Substitutions in a nanobody designed against Neisseria RodA

The target was the rod shape-determining protein RodA from Neisseria, possibly a single domain of it.

Target sequence: MKITENHLAEATSFFSSSQGILQIGEQTYSEPICWQDGKISIVPQATIGELNEQIFISAIEAAENHPEVIIIGTGAKQQFMHPKIAAALSTYGVGLECMNTASACRTLVLLQGEGRSTWAWLWP

Starting nanobody, numbered sequentially: QVQLQESGGGLVQAGGSLRVSCAASGRTSDLYLMAWFRQAPGKEREFLAAMSRRGGTLYGDSVRGRFTISRDYAKNSVDLQLDGLRPEDTAVYYCAASSRLEASEDEEDYDYWGQGTQVTVSS

Predicted starting complex, target first:
Amino acid sequence: MKITENHLAEATSFFSSSQGILQIGEQTYSEPICWQDGKISIVPQATIGELNEQIFISAIEAAENHPEVIIIGTGAKQQFMHPKIAAALSTYGVGLECMNTASACRTLVLLQGEGRSTWAWLWP
Amino acid sequence: QVQLQESGGGLVQAGGSLRVSCAASGRTSDLYLMAWFRQAPGKEREFLAAMSRRGGTLYGDSVRGRFTISRDYAKNSVDLQLDGLRPEDTAVYYCAASSRLEASEDEEDYDYWGQGTQVTVSS
């Protein structure tokens, strides 16, 4: 049920980012969001500098299943997160990958094609 | 050490098709992404498509619908099927690989490169 016959009319990626706007499916967002295997929620942290490992651990412990990987889209330019965040997530068997948000969207498209469980925090 | 070898380039008439293949050898167990780029004379390298080790795919906007990336398990290669070729598709086609999860369109994010295979589309 995946590929439609009218593929020329459906040339848009499911995840994309341009000029501070996220597009996920048919919806757009101008604020940070969290994607958890199809569930979208608003991220209250305005910048990635407000993140710590407890935010991710709390989400993992509240969820029925752990993701294989968490993707962080850091905005227009790649920003770095403190290594202790990745270290903490690795104790749950969860990978952490940070990249600019355009790359994060492209990576999420690729990961959806793999079928692996993926969460993302994306700053437009 | 990883070595990438492209093959399948050549001369084809406009409207035709061609398949280019990329074989990886050496310490390939660490590779996650394999990608195809091209570079026309006087232009920057352009991302075309990528495939992950687990079968995920990503296409560049300019070639979506015309080019198809796939894995050939019999040849142990990652191939790019080029359909509906036009003279402006004339370029050197490069295979690239990375151990990183990031599906980047930037050539600087790929660790390994082949020498390229020439595709020439005549009008």
């Amino acid at each position: 049920m995946k590929i439609t016959e009218n593929h020329l009319a459906e040339a848009t990626s499911f995840f994309s980012s341009s000029q501070g706007i996220l597009q996920i499916g048919e919806q757009t967002y101008s604020e940070p969001i969290c994607w958890q295997d199809g569930k979208i929620s608003i991220v209250p942290q305005a910048t990635i500098g407000e993140l710590n490992e407890q935010i991710f651990i709390s989400a993992i412990e509240a969820a029925e299943n752990h993701p294989e990987v968490i993707i962080i889209g850091t905005g227009a330019k790649q920003q770095f997160m403190h290594p202790k965040i990745a270290a903490a997530l690795s104790t749950y068997g969860v990978g952490l990958e940070c990249m600019n948000t355009a790359s994060a969207c492209r990576t999420l498209v690729l990961l959806q094609g793999e079928g692996r469980s993926t969460w993302a925090w994306l700053w437009p | 050490q990883v070595q990438l070898q492209e093959s399948g380039g050549g001369l084809v008439q406009a409207g035709g098709s061609l398949r280019v293949s990329c074989a990886a050898s050496g310490r390939t167990s660490d590779l996650y992404l394999m990608a195809w780029f091209r570079q026309a004379p006087g232009k920057e390298r352009e991302f075309l498509a990528a495939m992950s080790r687990r079968g995920g795919t990503l296409y560049g906007d300019s070639v979506r619908g015309r080019f198809t990336i796939s894995r050939d398990y019999a040849k142990n290669s990652v191939d790019l099927q080029l359909d509906g070729l036009r003279p402006e598709d004339t370029a050197v086609y490069y295979c690239a690989a990375s151990s990183r999860l990031e599906a980047s369109e930037d050539e600087e994010d790929y660790d390994y490169w082949g020498q390229g295979t020439q595709v020439t589309v005549s009008s």

Every structure and outcome described here was predicted by computation rather than measured.

Trial 1 put leucine in place of the nanobody's Arg54 and isoleucine in place of Leu58, both in CDR2. Arg54 had formed a salt bridge with target Glu68 and touched Glu114 and Arg116, while Leu58 lay against target Arg106 and Val109. The variant scored below the parent sequence. Ile58 kept its partners, but Leu54 retained only Glu114, and binder Ala103 stopped resting on target Thr107. The lost salt bridge may have mattered, although neither substitution was tested alone.

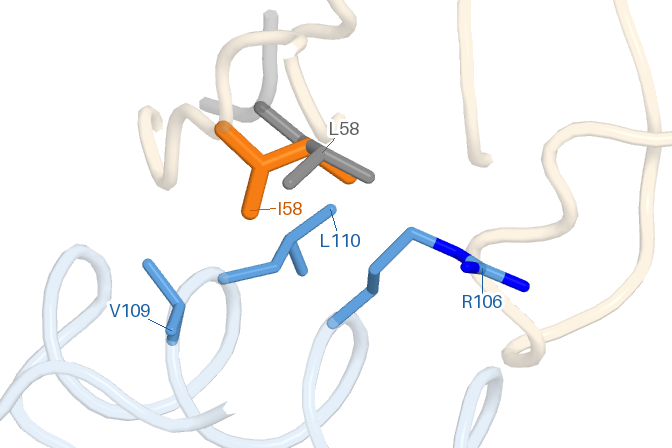
Isoleucine in place of Leu58 beside target Arg106, Val109 and Leu110, with close-ups showing old side chains gray, new ones orange and target residues blue. Dashes in these pictures mark polar contacts in a single prediction; the text counts only contacts that most of the models share.

Trial 2 placed proline at Gly55, a CDR2 residue that grazed target Gly113. By the model, this design was less likely to bind. Proline added only a faint contact with target Glu114, and its ring may have restricted a turn that glycine accommodated.

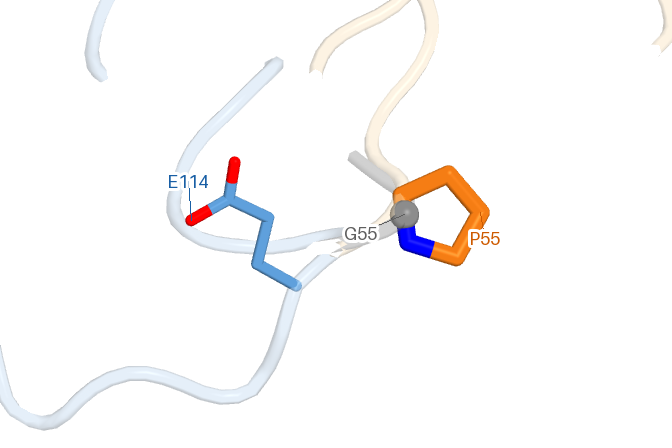
Proline in place of Gly55, with target Glu114.

Trial 3 tested proline in place of Ser52, which rested on target Leu110 and hydrogen-bonded to Glu114. The variant scored far below the parent sequence and could not be placed reliably on the target. Proline cannot donate that hydrogen bond and may also have distorted CDR2.

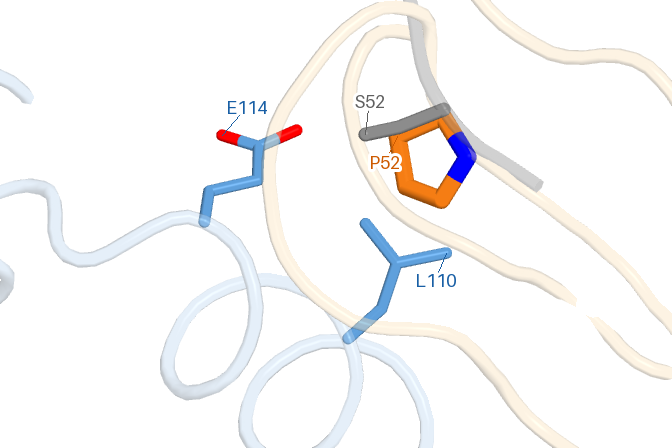
Proline in place of Ser52, overlaid on the parent pose near target Leu110 and Glu114.

Trial 4 combined serine in place of Gly56 with phenylalanine in place of CDR3 Glu105. The glycine had brushed target Leu110, Gly113 and Glu114, and the glutamate lay against target Arg106. The pair scored below the parent sequence. Phe105 stayed on Arg106, and Ser56 pressed closer to the glycine's partners, hydrogen-bonding to the Leu110 backbone. However, the pose shifted, breaking binder Tyr32's hydrogen bond to target Arg116 and binder Leu58's contact with target Val109.

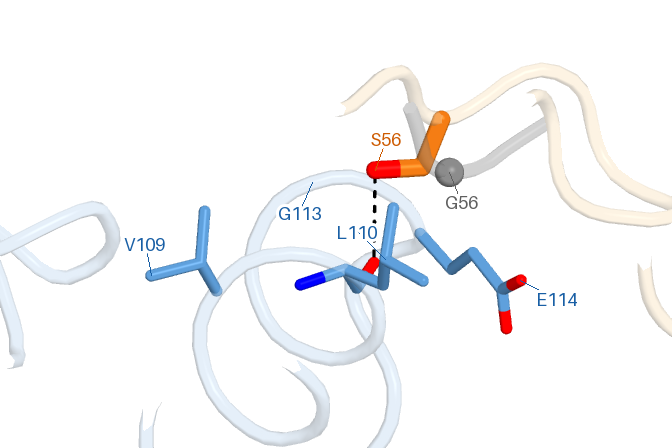
Serine in place of Gly56, with target Val109, Leu110, Gly113 and Glu114.

Trial 5 introduced valine in place of CDR1 Leu33, which touched target Leu110, and lysine in place of CDR3 Leu101, which touched target Glu97 and Leu111. The model found binding far less likely and settled on no dependable arrangement. Shortening one hydrophobic side chain or bringing a charge against Leu111 could each have been responsible.

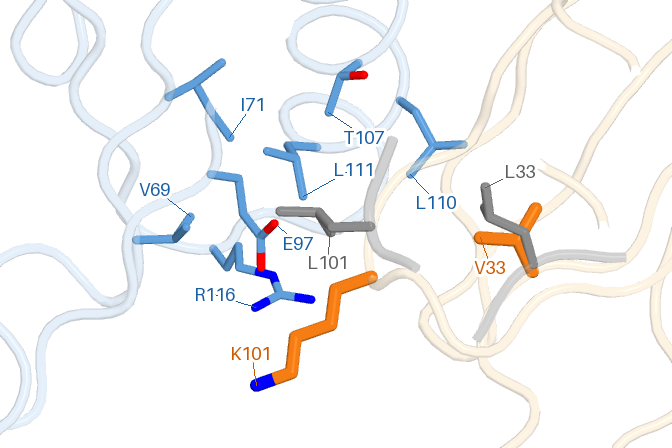
Valine in place of Leu33 and lysine in place of Leu101, overlaid on the parent pose near target Glu97, Leu110 and Leu111.

Trial 6 examined phenylalanine alone in place of Glu105, the neighbor of target Arg106. It scored about level with the parent sequence and was not kept. The ring maintained the contact, suggesting that a negative charge was optional here and that Ser56 had contributed to the setback in trial 4.

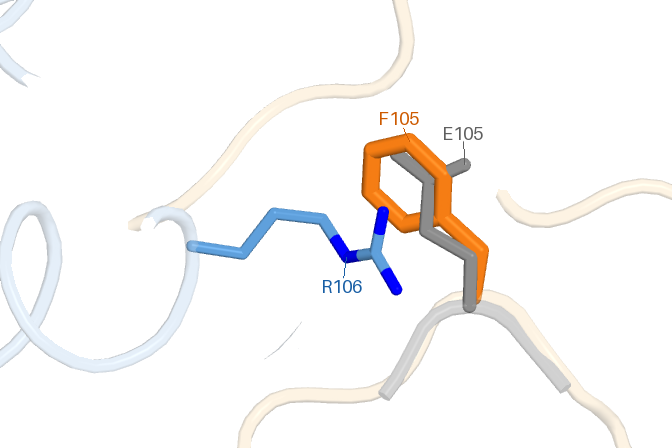
Phenylalanine in place of Glu105, with target Arg106.

Trial 7 paired phenylalanine in place of Tyr32 with arginine in place of Thr57. The CDR1 tyrosine had touched target Leu110 and hydrogen-bonded to Glu114 and Arg116, whereas the threonine only skimmed target Val109 and Leu110. Predicted binding was essentially unchanged, and the parent sequence stayed. Arg57 remained peripheral, Phe32 lay against target Leu110 and Leu111, and binder Arg54 lost touch with target Arg116. The tyrosine's hydrogen bonds appeared dispensable.

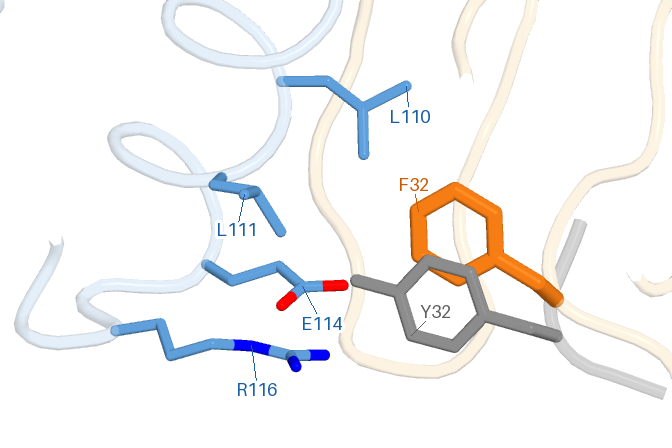
Phenylalanine in place of Tyr32, with target Leu110, Leu111, Glu114 and Arg116.

Trial 8 tried histidine in place of the same Tyr32, the partner of target Leu110, Glu114 and Arg116. This variant was more likely to bind, by the model, and became the parent sequence. His32 made no persistent target contact, but binder Leu58 reached target Leu110, and binder Arg100 hydrogen-bonded to the backbone of target Cys98. The smaller ring perhaps let the other loops settle more closely.

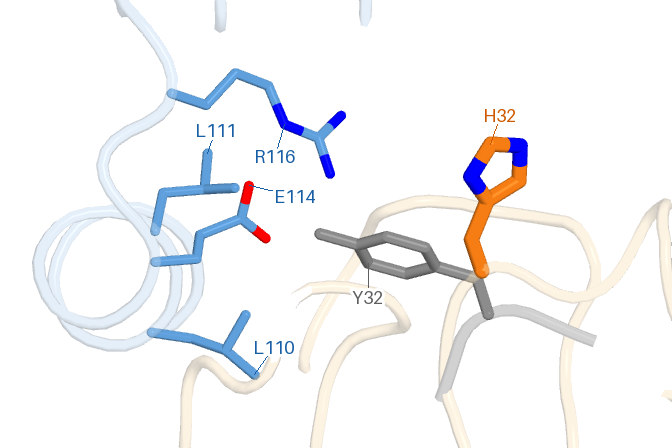
Histidine in place of Tyr32, with target Leu110, Leu111, Glu114 and Arg116.

Trial 9 put asparagine in place of Leu58, which now contacted target Arg106, Val109 and Leu110. The design scored far below the parent sequence, with its placement left uncertain. A polar amide probably suited this largely hydrophobic helical surface poorly.

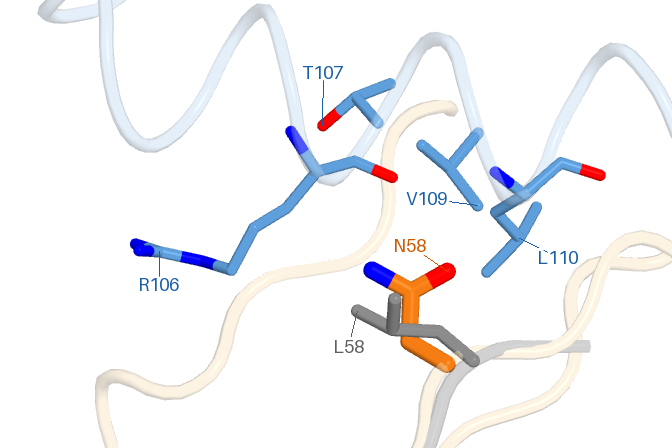
Asparagine in place of Leu58, overlaid on the parent pose near target Arg106, Val109 and Leu110.

Trial 10 used tyrosine in place of CDR3 Ala103, which sat against target Arg106 and Thr107 and hydrogen-bonded to both through its backbone. Binding became far less likely, by the model, and no reliable complex emerged. So close to the helix, there was probably no room for an aromatic ring.

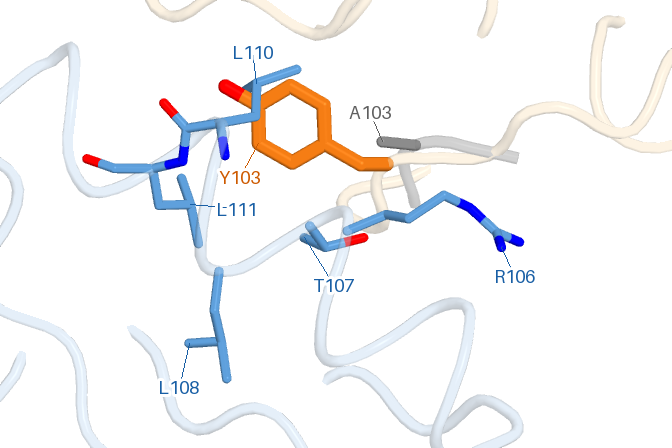
Tyrosine in place of Ala103, overlaid on the parent pose near target Arg106, Thr107 and Leu110.

Trial 11 brought tyrosine in place of Gly56, at the edge of target Leu110, Gly113 and Glu114, and phenylalanine in place of Leu101, beside target Glu97 and Leu111. The result scored far below the parent sequence and lacked a trustworthy pose. Either ring might have crowded the interface.

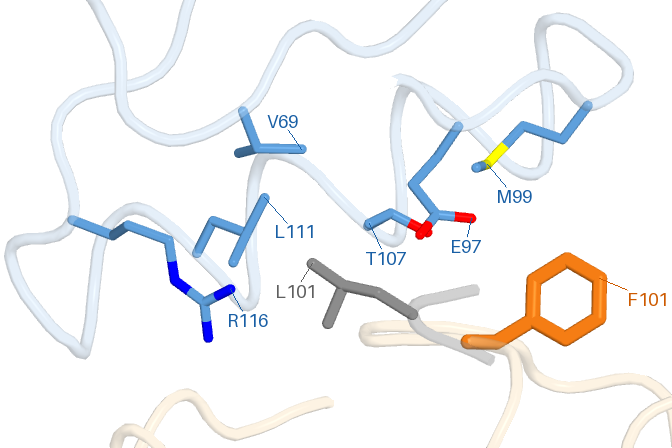
Phenylalanine in place of Leu101, overlaid on the parent pose near target Glu97, Met99 and Leu111.

Trial 12 introduced isoleucine in place of Glu102 and aspartate in place of Glu105, both in CDR3. Glu102 had touched target Met99 and hydrogen-bonded to Ser103, and Glu105 lay against target Arg106. The variant scored above the parent sequence, and both substitutions were carried forward. The same neighbors remained without the hydrogen bond, and binder Arg100 gained a salt bridge to target Glu97. Isoleucine plausibly suited the nonpolar methionine better, though its contribution was not isolated.

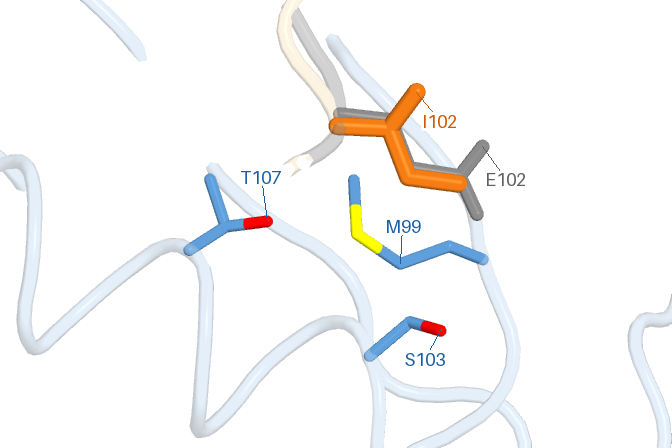
Isoleucine in place of Glu102, with target Met99, Ser103 and Thr107.

Trial 13 restored tyrosine in place of His32, which had no stable target partner. By the model, the design was far less likely to bind. Tyrosine regained its hydrogen bonds to target Glu114 and Arg116, and binder Leu101 reached target Thr107. However, binder Leu33 left target Leu110, and Arg100 lost its bond to the target's Cys98 backbone. The tyrosine's own bonds apparently came at the expense of a better fit elsewhere.

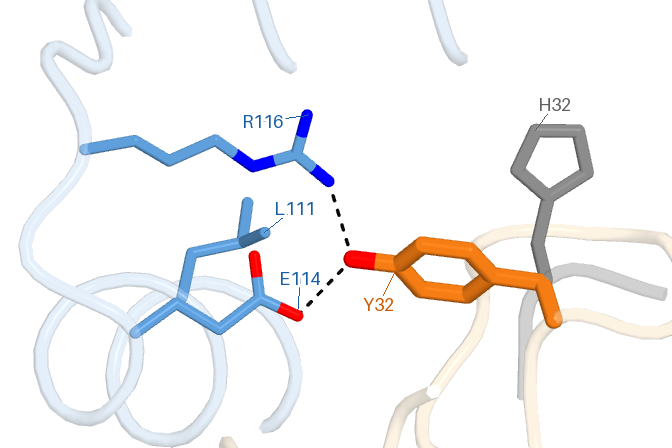
Tyrosine in place of His32, with target Leu111, Glu114 and Arg116.

Trial 14 combined phenylalanine in place of Leu58, which touched target Arg106, Val109 and Leu110, with valine in place of Ala103, which touched target Arg106 and Thr107. The pair scored above the parent sequence and was retained. Phe58 kept the leucine's partners, while Val103 preserved the backbone hydrogen bonds and extended to target Leu110, which binder Leu33 no longer touched. Together, the larger side chains probably covered the helix more fully.

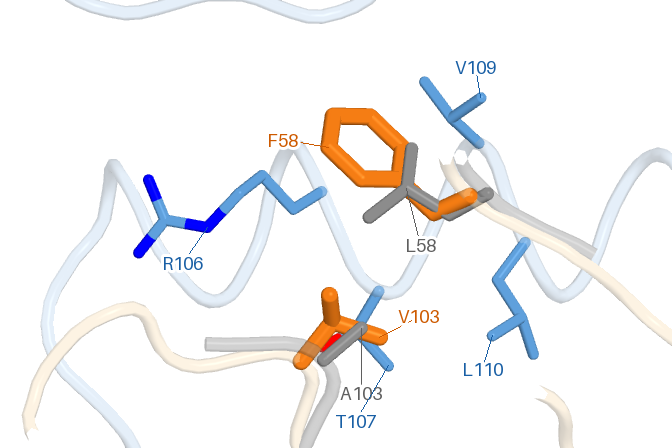
Phenylalanine in place of Leu58 and valine in place of Ala103, with target Arg106, Thr107, Val109 and Leu110.

Trial 15 put leucine in place of Ile102, beside target Met99 and Ser103, and alanine in place of Val103, beside target Arg106, Thr107 and Leu110. The variant scored far below the parent sequence, and its position could not be resolved with confidence. Alanine had been tolerated earlier, so the cause may have been leucine's different branching or a new dependence on valine; the contacts did not settle this.

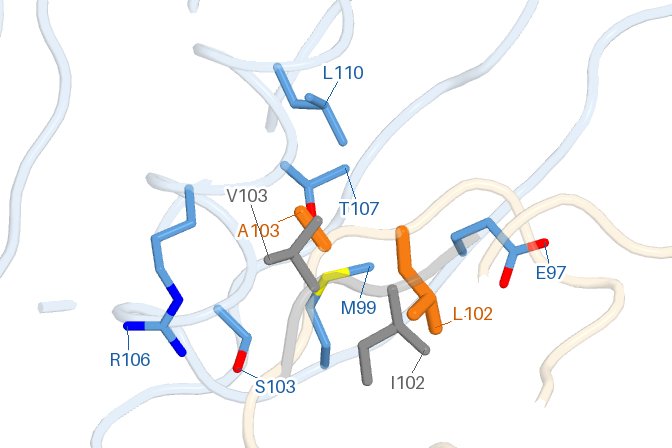
Leucine in place of Ile102 and alanine in place of Val103, overlaid on the parent pose near target Met99, Ser103, Arg106, Thr107 and Leu110.

The best design came from trial 14 and carried His32, Phe58, Ile102, Val103 and Asp105. It had a confidently modelled interface and scored far above the starting nanobody.

Its sequence was: QVQLQESGGGLVQAGGSLRVSCAASGRTSDLHLMAWFRQAPGKEREFLAAMSRRGGTFYGDSVRGRFTISRDYAKNSVDLQLDGLRPEDTAVYYCAASSRLIVSDDEEDYDYWGQGTQVTVSS

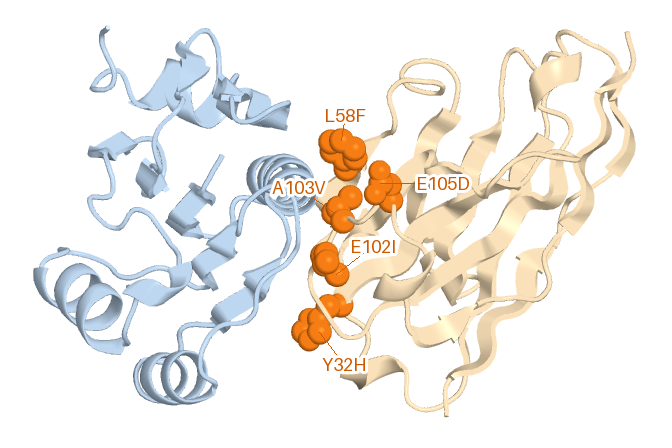
The final complex, with the target pale blue, the binder pale orange and side chains differing from the start as orange spheres.

Overall, the predictions favored hydrophobic cover for the target helix spanning Ser103 to Glu114. Binder Phe58 lay over target Val109 and Leu110, Leu101 against Leu111, and Ile102 against Met99, while the compact Val103 held its backbone against target Arg106 and Thr107. Polar contacts bordered this patch: binder Ser52 with target Glu114, Arg54 with Glu68, Arg100 with Glu97 and the Cys98 backbone, and Asp105 in a salt bridge with Arg106, although position 105 also tolerated phenylalanine.

In the binder, the predictions favored histidine over tyrosine at 32 and argued against proline at 52 or 55, asparagine at 58 and tyrosine at 103. Less certainly, because the evidence came from paired substitutions, they also favored leaving Arg54, Gly56 and Leu101 unchanged.